Designing a minibinder against a bacterial Rieske iron-sulfur subunit

The surface that the binder covered was a patch of loops and a few strand residues, rich in aspartate and glutamate. It belonged to our target, the Rieske iron-sulfur subunit of a bacterial cytochrome bc1 complex. All the structures and binding effects described here were predicted by computer, and none was measured in a laboratory.

The target sequence was: MAAETTSFDPSRRAFLVGTCGVAALAAGGFGTALLADDAWAAEGIKRRKNGKVVVRVDKVPALKSDPSRVLLGTVKGTPVAVVREGDSYTALNLRCTHQGATVEGTSDGWKCPLHGSQFALDGDLERGPADSNLAEFKSRWRRKKRRLVVG

The starting binder, a helical protein of 80 residues, was: QDVNDYMVEKRREFLAYARKLRVSSKLYKKARAETRKIRAIIMKLMENSERLGLSDEELKEIIDILFEKLAEQLIRDINA

Structure prediction before any mutation:
């Protein structure tokens, strides 16, 4: 019924009244909320001083489902998500490969709000005008600790 | 819908199959890379479909065959 039911949908309400720097309202909808002390955003995700983000994949509620994703907000100046598919965890650069707008999540992938390019959850191109896949973002998997170090 | 939509759906189905099999992350990434080869093949066939006399239904049949072969290869890779 209500259009705001998609709590993590970035196309919803840009109502982030994050008064304390980048702290966003705990509304669970936007990248700033994922970086801030939002109830759903911070568990299992730690930002290091060197700009890297450590994702403890077993501690992140958004990554419990298969497939699933979690937005990291900006990592070293790039909008990034982590995508789970099976036992595979990858980081995606969310800049649309057409003209660099940040893509937004859909039910099963990503869509650029500027010209409508569509990408699969894993970033592979599904429909233009973009003509290449979303880029993988640098990350390193730590198998024993089940951590993805992003950046 | 068009051939591209059919291919997108078949790719999604194949990757879901791979996840159901619990393949390793390395093997899953290989499977994803193979789907990109299928897309490249199909896009070239679509670009030349009029010259080659290929209908949309024939292109969909080719898509089916390619993903069937990819599923067979995935099983072989699991057992290797």
């Amino acid at each position: 019924m209500a259009a705001e039911t998609t709590s993590f949908d970035p196309s919803r309400r840009a109502f982030l009244v994050g008064t304390c720097g980048v702290a966003a309202l705990a509304a669970g909808g936007f990248g700033t909320a994922l970086l801030a002390d939002d109830a759903w955003a911070a568990e299992g995700i730690k930002r290091r001083k060197n700009g890297k983000v450590v994702v403890r994949v077993d501690k992140v509620p958004a990554l419990k489902s298969d497939p699933s994703r979690v937005l990291l907000g900006t990592v070293k100046g790039t909008p990034v998500a982590v995508v789970r598919e099976g036992d595979s965890y990858t980081a995606l650069n969310l800049r649309c490969t057409h003209q660099g707008a940040t893509v937004e999540g859909t039910s099963d992938g990503w869509k650029c709000p500027l010209h409508g390019s569509q990408f699969a959850l894993d970033g592979d191109l599904e429909r233009g005008p973009a003509d290449s896949n979303l880029a993988e973002f640098k990350s390193r998997w730590r198998r024993k600790k089940r951590r993805l170090v992003v950046g | 819908q068009d051939v591209n939509d059919y291919m997108v759906e078949k790719r999604r189905e194949f990757l879901a199959y791979a996840r159901k099999l619990r393949v390793s992350s390395k093997l899953y990434k290989k499977a994803r890379a193979e789907t990109r080869k299928i897309r490249a093949i199909i896009m070239k066939l679509m670009e030349n479909s009029e010259r080659l006399g290929l209908s949309d239904e024939e292109l969909k049949e080719i898509i089916d065959i390619l993903f069937e072969k990819l599923a067979e290869q995935l099983i072989r890779d699991i057992n290797a």

Along the binder's first helix, N4 hydrogen-bonded to the backbone of target E126, V8 rested against that same glutamate, and D5 formed a salt bridge with target R127. Binder R11 paired with the target's D122 and D124, R12 with its D108 and E126, and R19 with its D66 and E85.

On the second helix, binder S25 lay against target S88, and Y28 hydrogen-bonded to target E85. Binder R32 paired with the target's D122 and E136, and R36 with its D124. Each candidate was made by editing the best binder so far, which I will call the parent, and was compared with it.

The first candidate carried R36Y, in the second helix, and it ranked far worse than the parent. The arginine had lain against target D124 and formed a salt bridge with it. With tyrosine there, the model could not place the binder reliably. Tyrosine has no positive charge to offer an aspartate, so the lost pairing was a plausible cause.

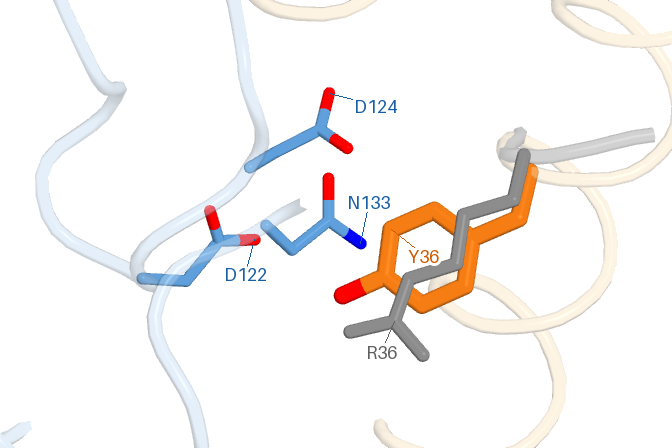
R36Y is shown with the old side chain in gray, the new one in orange, and target D122, D124 and N133 in blue. Each close-up shows one of several predicted models, with close polar atoms joined by dashes; the text counts only contacts that most of the models share.

The next candidate combined S25G with R36Y and was much less likely to bind, by the model. G25 only grazed target D87 and S88, while Y36 lay against target D124 without a salt bridge. Binder Y28 and K29 gained contact with target S88, and binder R39 paired with D124. Those additions apparently could not stand in for arginine at position 36.

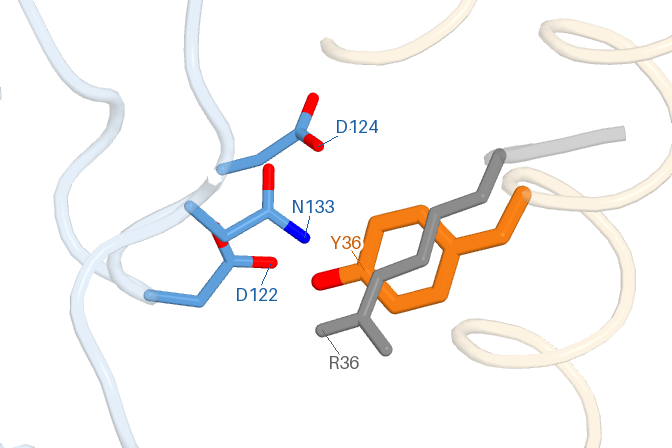
R36Y is shown beside target D122, D124 and N133.

In the first helix, D5E and R12I together ranked far worse. The parent's D5 had paired with target R127, and its R12 with target D108 and E126. No dependable arrangement emerged for the candidate. Glutamate kept the negative charge while isoleucine removed a positive one, which made R12I the likelier culprit, although the edits were not separated.

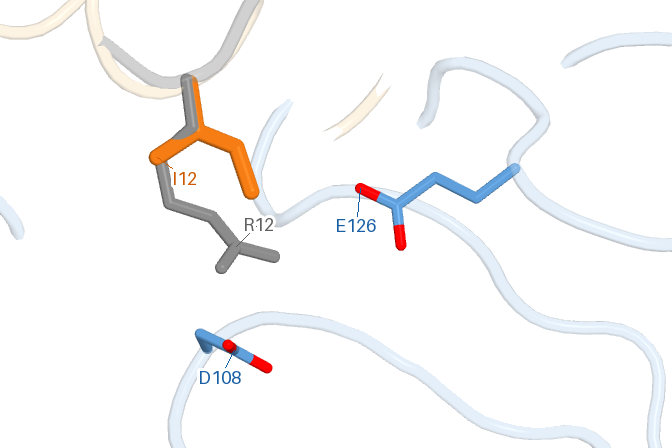
R12I is shown near target D108 and E126, with the candidate laid onto the parent's pose.

With R32A, the ranking stayed about level, and the parent was retained. Alanine gave up the salt bridges to target D122 and E136 and only brushed D122. Binder R36 lost its close packing against target D124, while binder R39 gained a salt bridge there. Either that new pairing compensated, or R32 had contributed less than its contacts suggested.

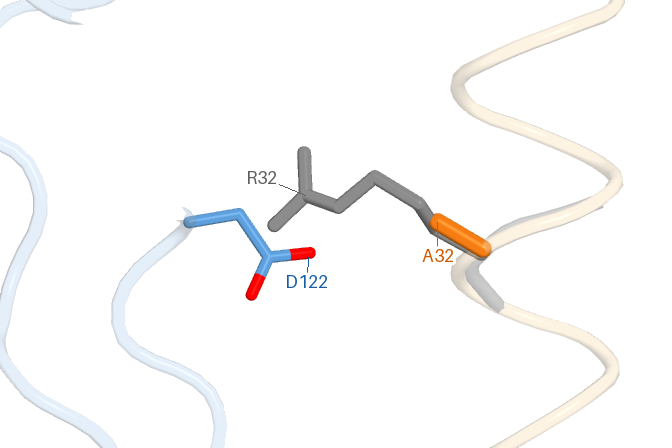
R32A is shown near target D122, with the parent laid onto the candidate's pose.

A31M in the second helix came with E72K in the third, and this candidate ranked better. Neither position made lasting contact with the target before or after, so the contacts did not explain the gain. Methionine might have improved packing within the binder, or lysine might have made its overall charge more suitable for an acidic surface. Neither edit could be credited alone, and both passed into the new parent.

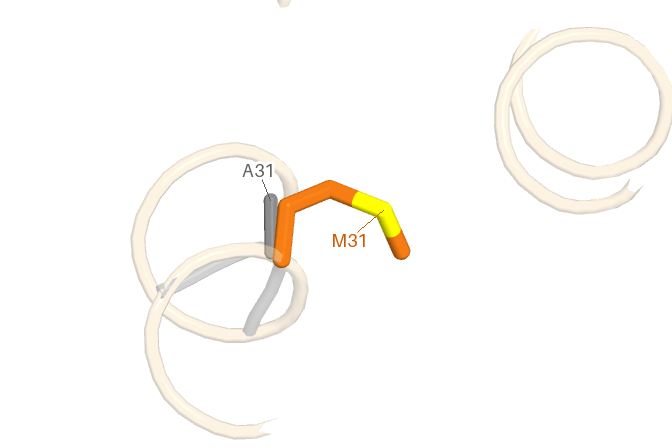
A31M is shown, with no target residue near enough to draw.

V3P, at the start of the first helix, made binding more likely in the model's view. Neither valine nor proline engaged the target, but the neighboring binder residue D2 gained a salt bridge to target R127. Proline often fits well in the first turn of a helix, and it may have steadied this end so that D2 could reach. The edit was carried forward with A31M and E72K.

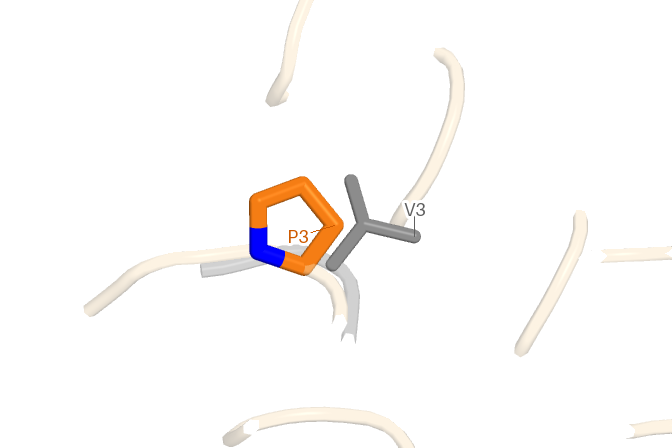
V3P is shown, with no target residue within drawing distance.

S25G on its own ranked about the same as this parent and was not kept. Serine had made only light contact with target S88, and glycine skimmed target D87 and S88. Binder Y28 and K29 settled against S88, while binder R32 traded its bonds to target D122 and D124 for a salt bridge to target E85. This tolerance suggested that R36Y had caused the earlier drop when the two edits came together.

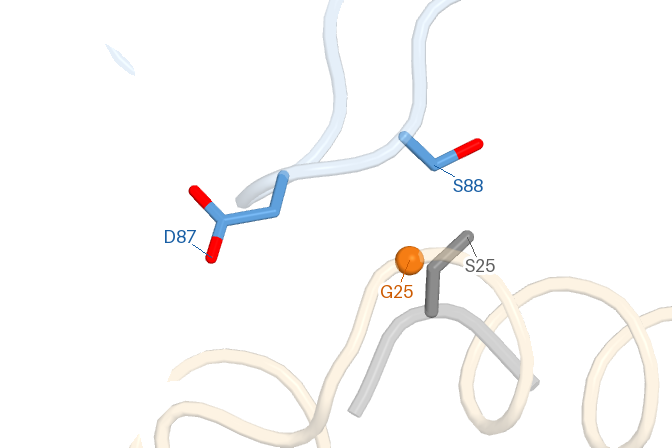
S25G is shown next to target D87 and S88.

Pairing R12K with M43R left the predicted chance of binding essentially unchanged, so the parent stayed. Lysine preserved the salt bridges to target D108 and E126, though without arginine's packing against D108. Position 43, in the second helix, went from no regular contact to a faint one with target L125 and E126. Binder R32 shifted its salt bridges to target E85 and E136, and binder R36 gained a hydrogen bond to the backbone of target D122. Positive charge seemed to be the main requirement at position 12.

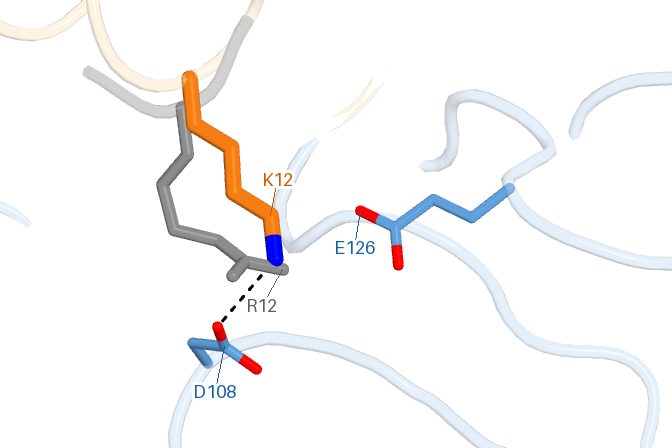
R12K is shown with target D108 and E126.

The candidate with D5Q ranked worse. Aspartate had formed a salt bridge with target R127, whereas the neutral glutamine scarcely reached it. Binder R32 again moved to target E85 and E136, but the same shift had just occurred without an evident penalty. The lost charge pair was therefore the better explanation: this basic spot on an otherwise acidic surface appeared to favor an acidic partner.

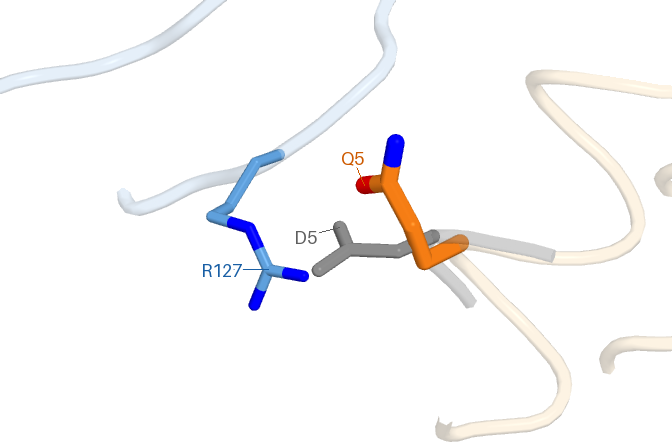
D5Q is shown beside target R127.

R11W made the binder far less likely to bind, according to the model. In the parent, R11 had reached from the first helix to both target D122 and D124. With tryptophan, the prediction no longer settled on a trustworthy complex. A bulky, uncharged ring was probably a poor substitute for a flexible, charged side chain between neighboring carboxylates.

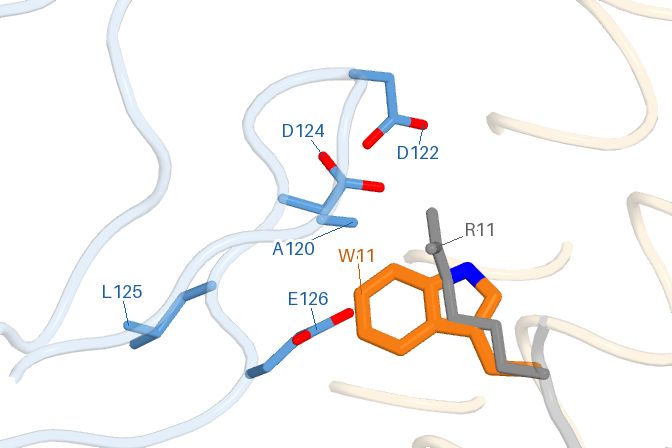
R11W is shown among target A120, D122, D124, L125 and E126.

R32Q produced a near tie with the parent and was not adopted. Arginine had formed salt bridges with target D122 and D124 and a hydrogen bond to the D122 backbone. Glutamine instead hydrogen-bonded to target E85 and D122, and binder R36 lost its packing against D124. Taken with the alanine result, this suggested that the charge at position 32 was dispensable.

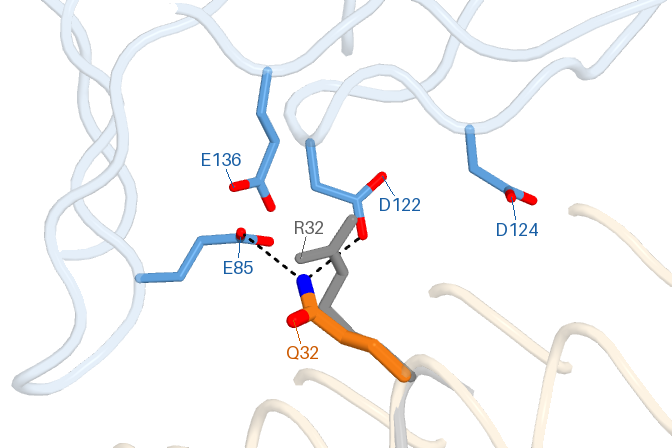
R32Q is shown with target E85, D122, D124 and E136.

One helical turn along, R36E ranked far below the parent. The edit put a negative charge where arginine had paired with target D124, and the model found no convincing placement for the binder. Repulsion may have contributed, but neutral tyrosine had also fared badly here, so the common thread seemed to be the loss of the arginine.

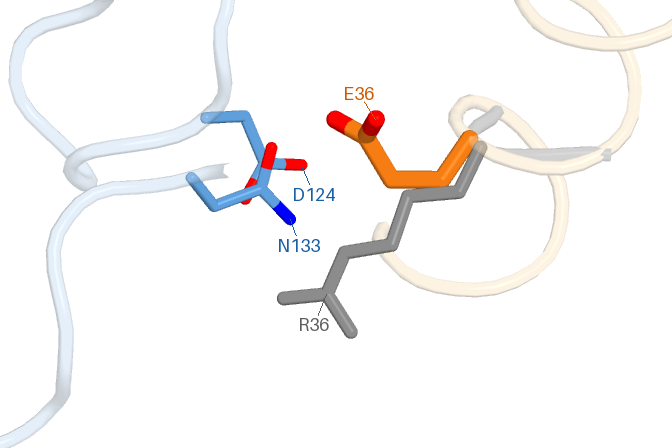
R36E is shown near target D124 and N133, with the candidate laid onto the parent's pose.

When R11Q and R12F were made together, binding became far less likely by the model. The arginines had paired with target D122 and D124, and with target D108 and E126, respectively. Both replacements were neutral, and the resulting complex was too uncertain for new contacts to be read. Losing so much charge complementarity was a reasonable explanation, though each edit's share was unknown.

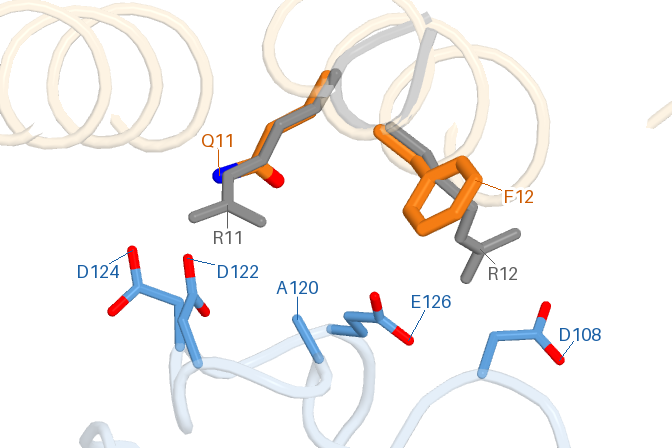
R11Q and R12F are shown near target D108, A120, D122, D124 and E126, with the candidate laid onto the parent's pose.

Another candidate joined N4W to R32M, and it ranked much worse. W4 still hydrogen-bonded to the backbone of target E126, while M32 lay against target D122 without arginine's polar bonds. Binder R39 gained bonds to target D124 and N133, but binder D2 lost its salt bridge to target R127. Since position 32 had tolerated alanine and glutamine, the large tryptophan may have disturbed the start of the helix. A penalty specific to methionine could not be excluded.

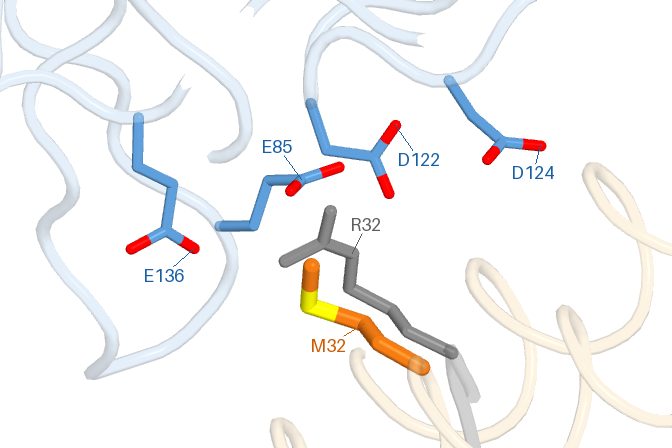
R32M is shown with target E85, D122, D124 and E136.

R12N alone brought a large fall in rank. The short, neutral asparagine lost the salt bridges to target D108 and E126, keeping only a glancing contact with E126. Farther along the helix, binder R19 lost its salt bridge to target D66 and its contact with target P67. Set beside the lysine result, this suggested that a long, positive side chain at position 12 helped hold the helix in place.

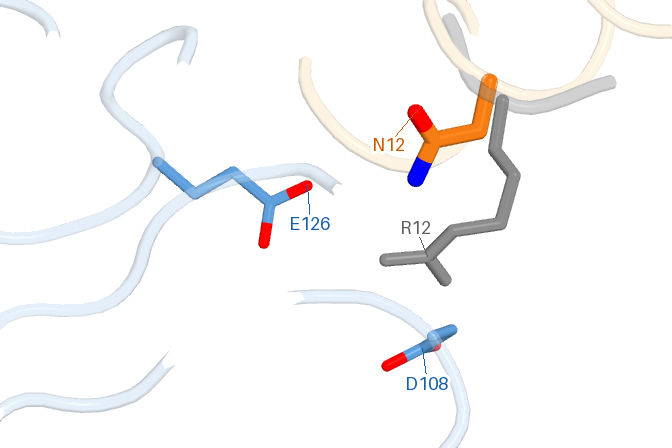
R12N is shown beside target D108 and E126.

With A33Q, in the second helix, the candidate ranked better and became the parent. Neither alanine nor glutamine was in sustained contact with the target, so the contacts at this position offered no explanation. An indirect effect on the helix, between binder R32 and R36, was possible.

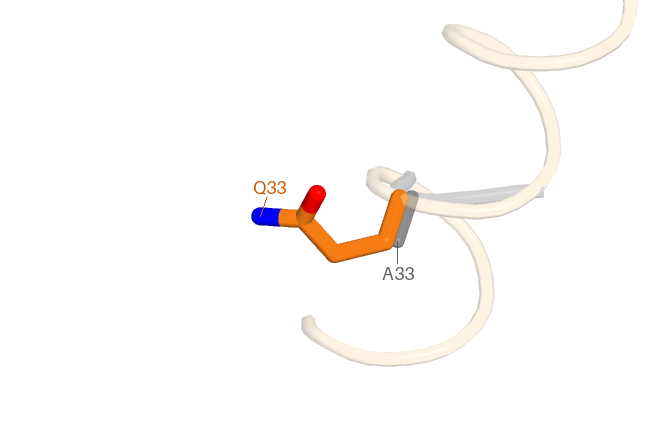
A33Q is shown, with no target residue close enough to appear.

The best design overall thus carried V3P, A31M, A33Q and E72K, and it ranked far better than the starting binder. Its sequence was: QDPNDYMVEKRREFLAYARKLRVSSKLYKKMRQETRKIRAIIMKLMENSERLGLSDEELKEIIDILFEKLAKQLIRDINA

Its interface was predicted with confidence. The original contacts largely remained, joined by binder D2 pairing with target R127 and by binder R39 resting against target L125 and hydrogen-bonding to its backbone. Binder R12 still lay against target D108, but kept its salt bridge only with target E126.

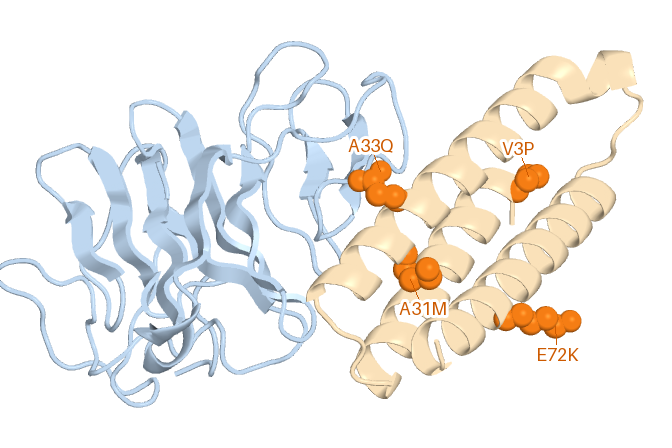
The whole final complex is shown with the target in pale blue, the binder in pale orange, and the side chains that differ from the start as orange spheres.

So what did this target want from a binder? The predictions favored long, positive side chains facing its acidic loops: arginine at binder position 11 for target D122 and D124, arginine at 36 for target D124, and arginine, or apparently lysine, at 12 for target D108 and E126. They also favored aspartate at 5, supported by binder D2, opposite target R127. Binder V8, R19 and Y28 contributed contacts but were never edited, so their preferences remained unknown. Position 25 accepted glycine, and position 32 accepted alanine or glutamine.

The changes to avoid, by these predictions, were removing the charge at 5, 11, 12 or 36, reversing it at 36, and combining tryptophan at 4 with methionine at 32. Every gain came from edits outside direct contact with the target, so the model favored keeping the central charge pairs intact while refining the binder around them.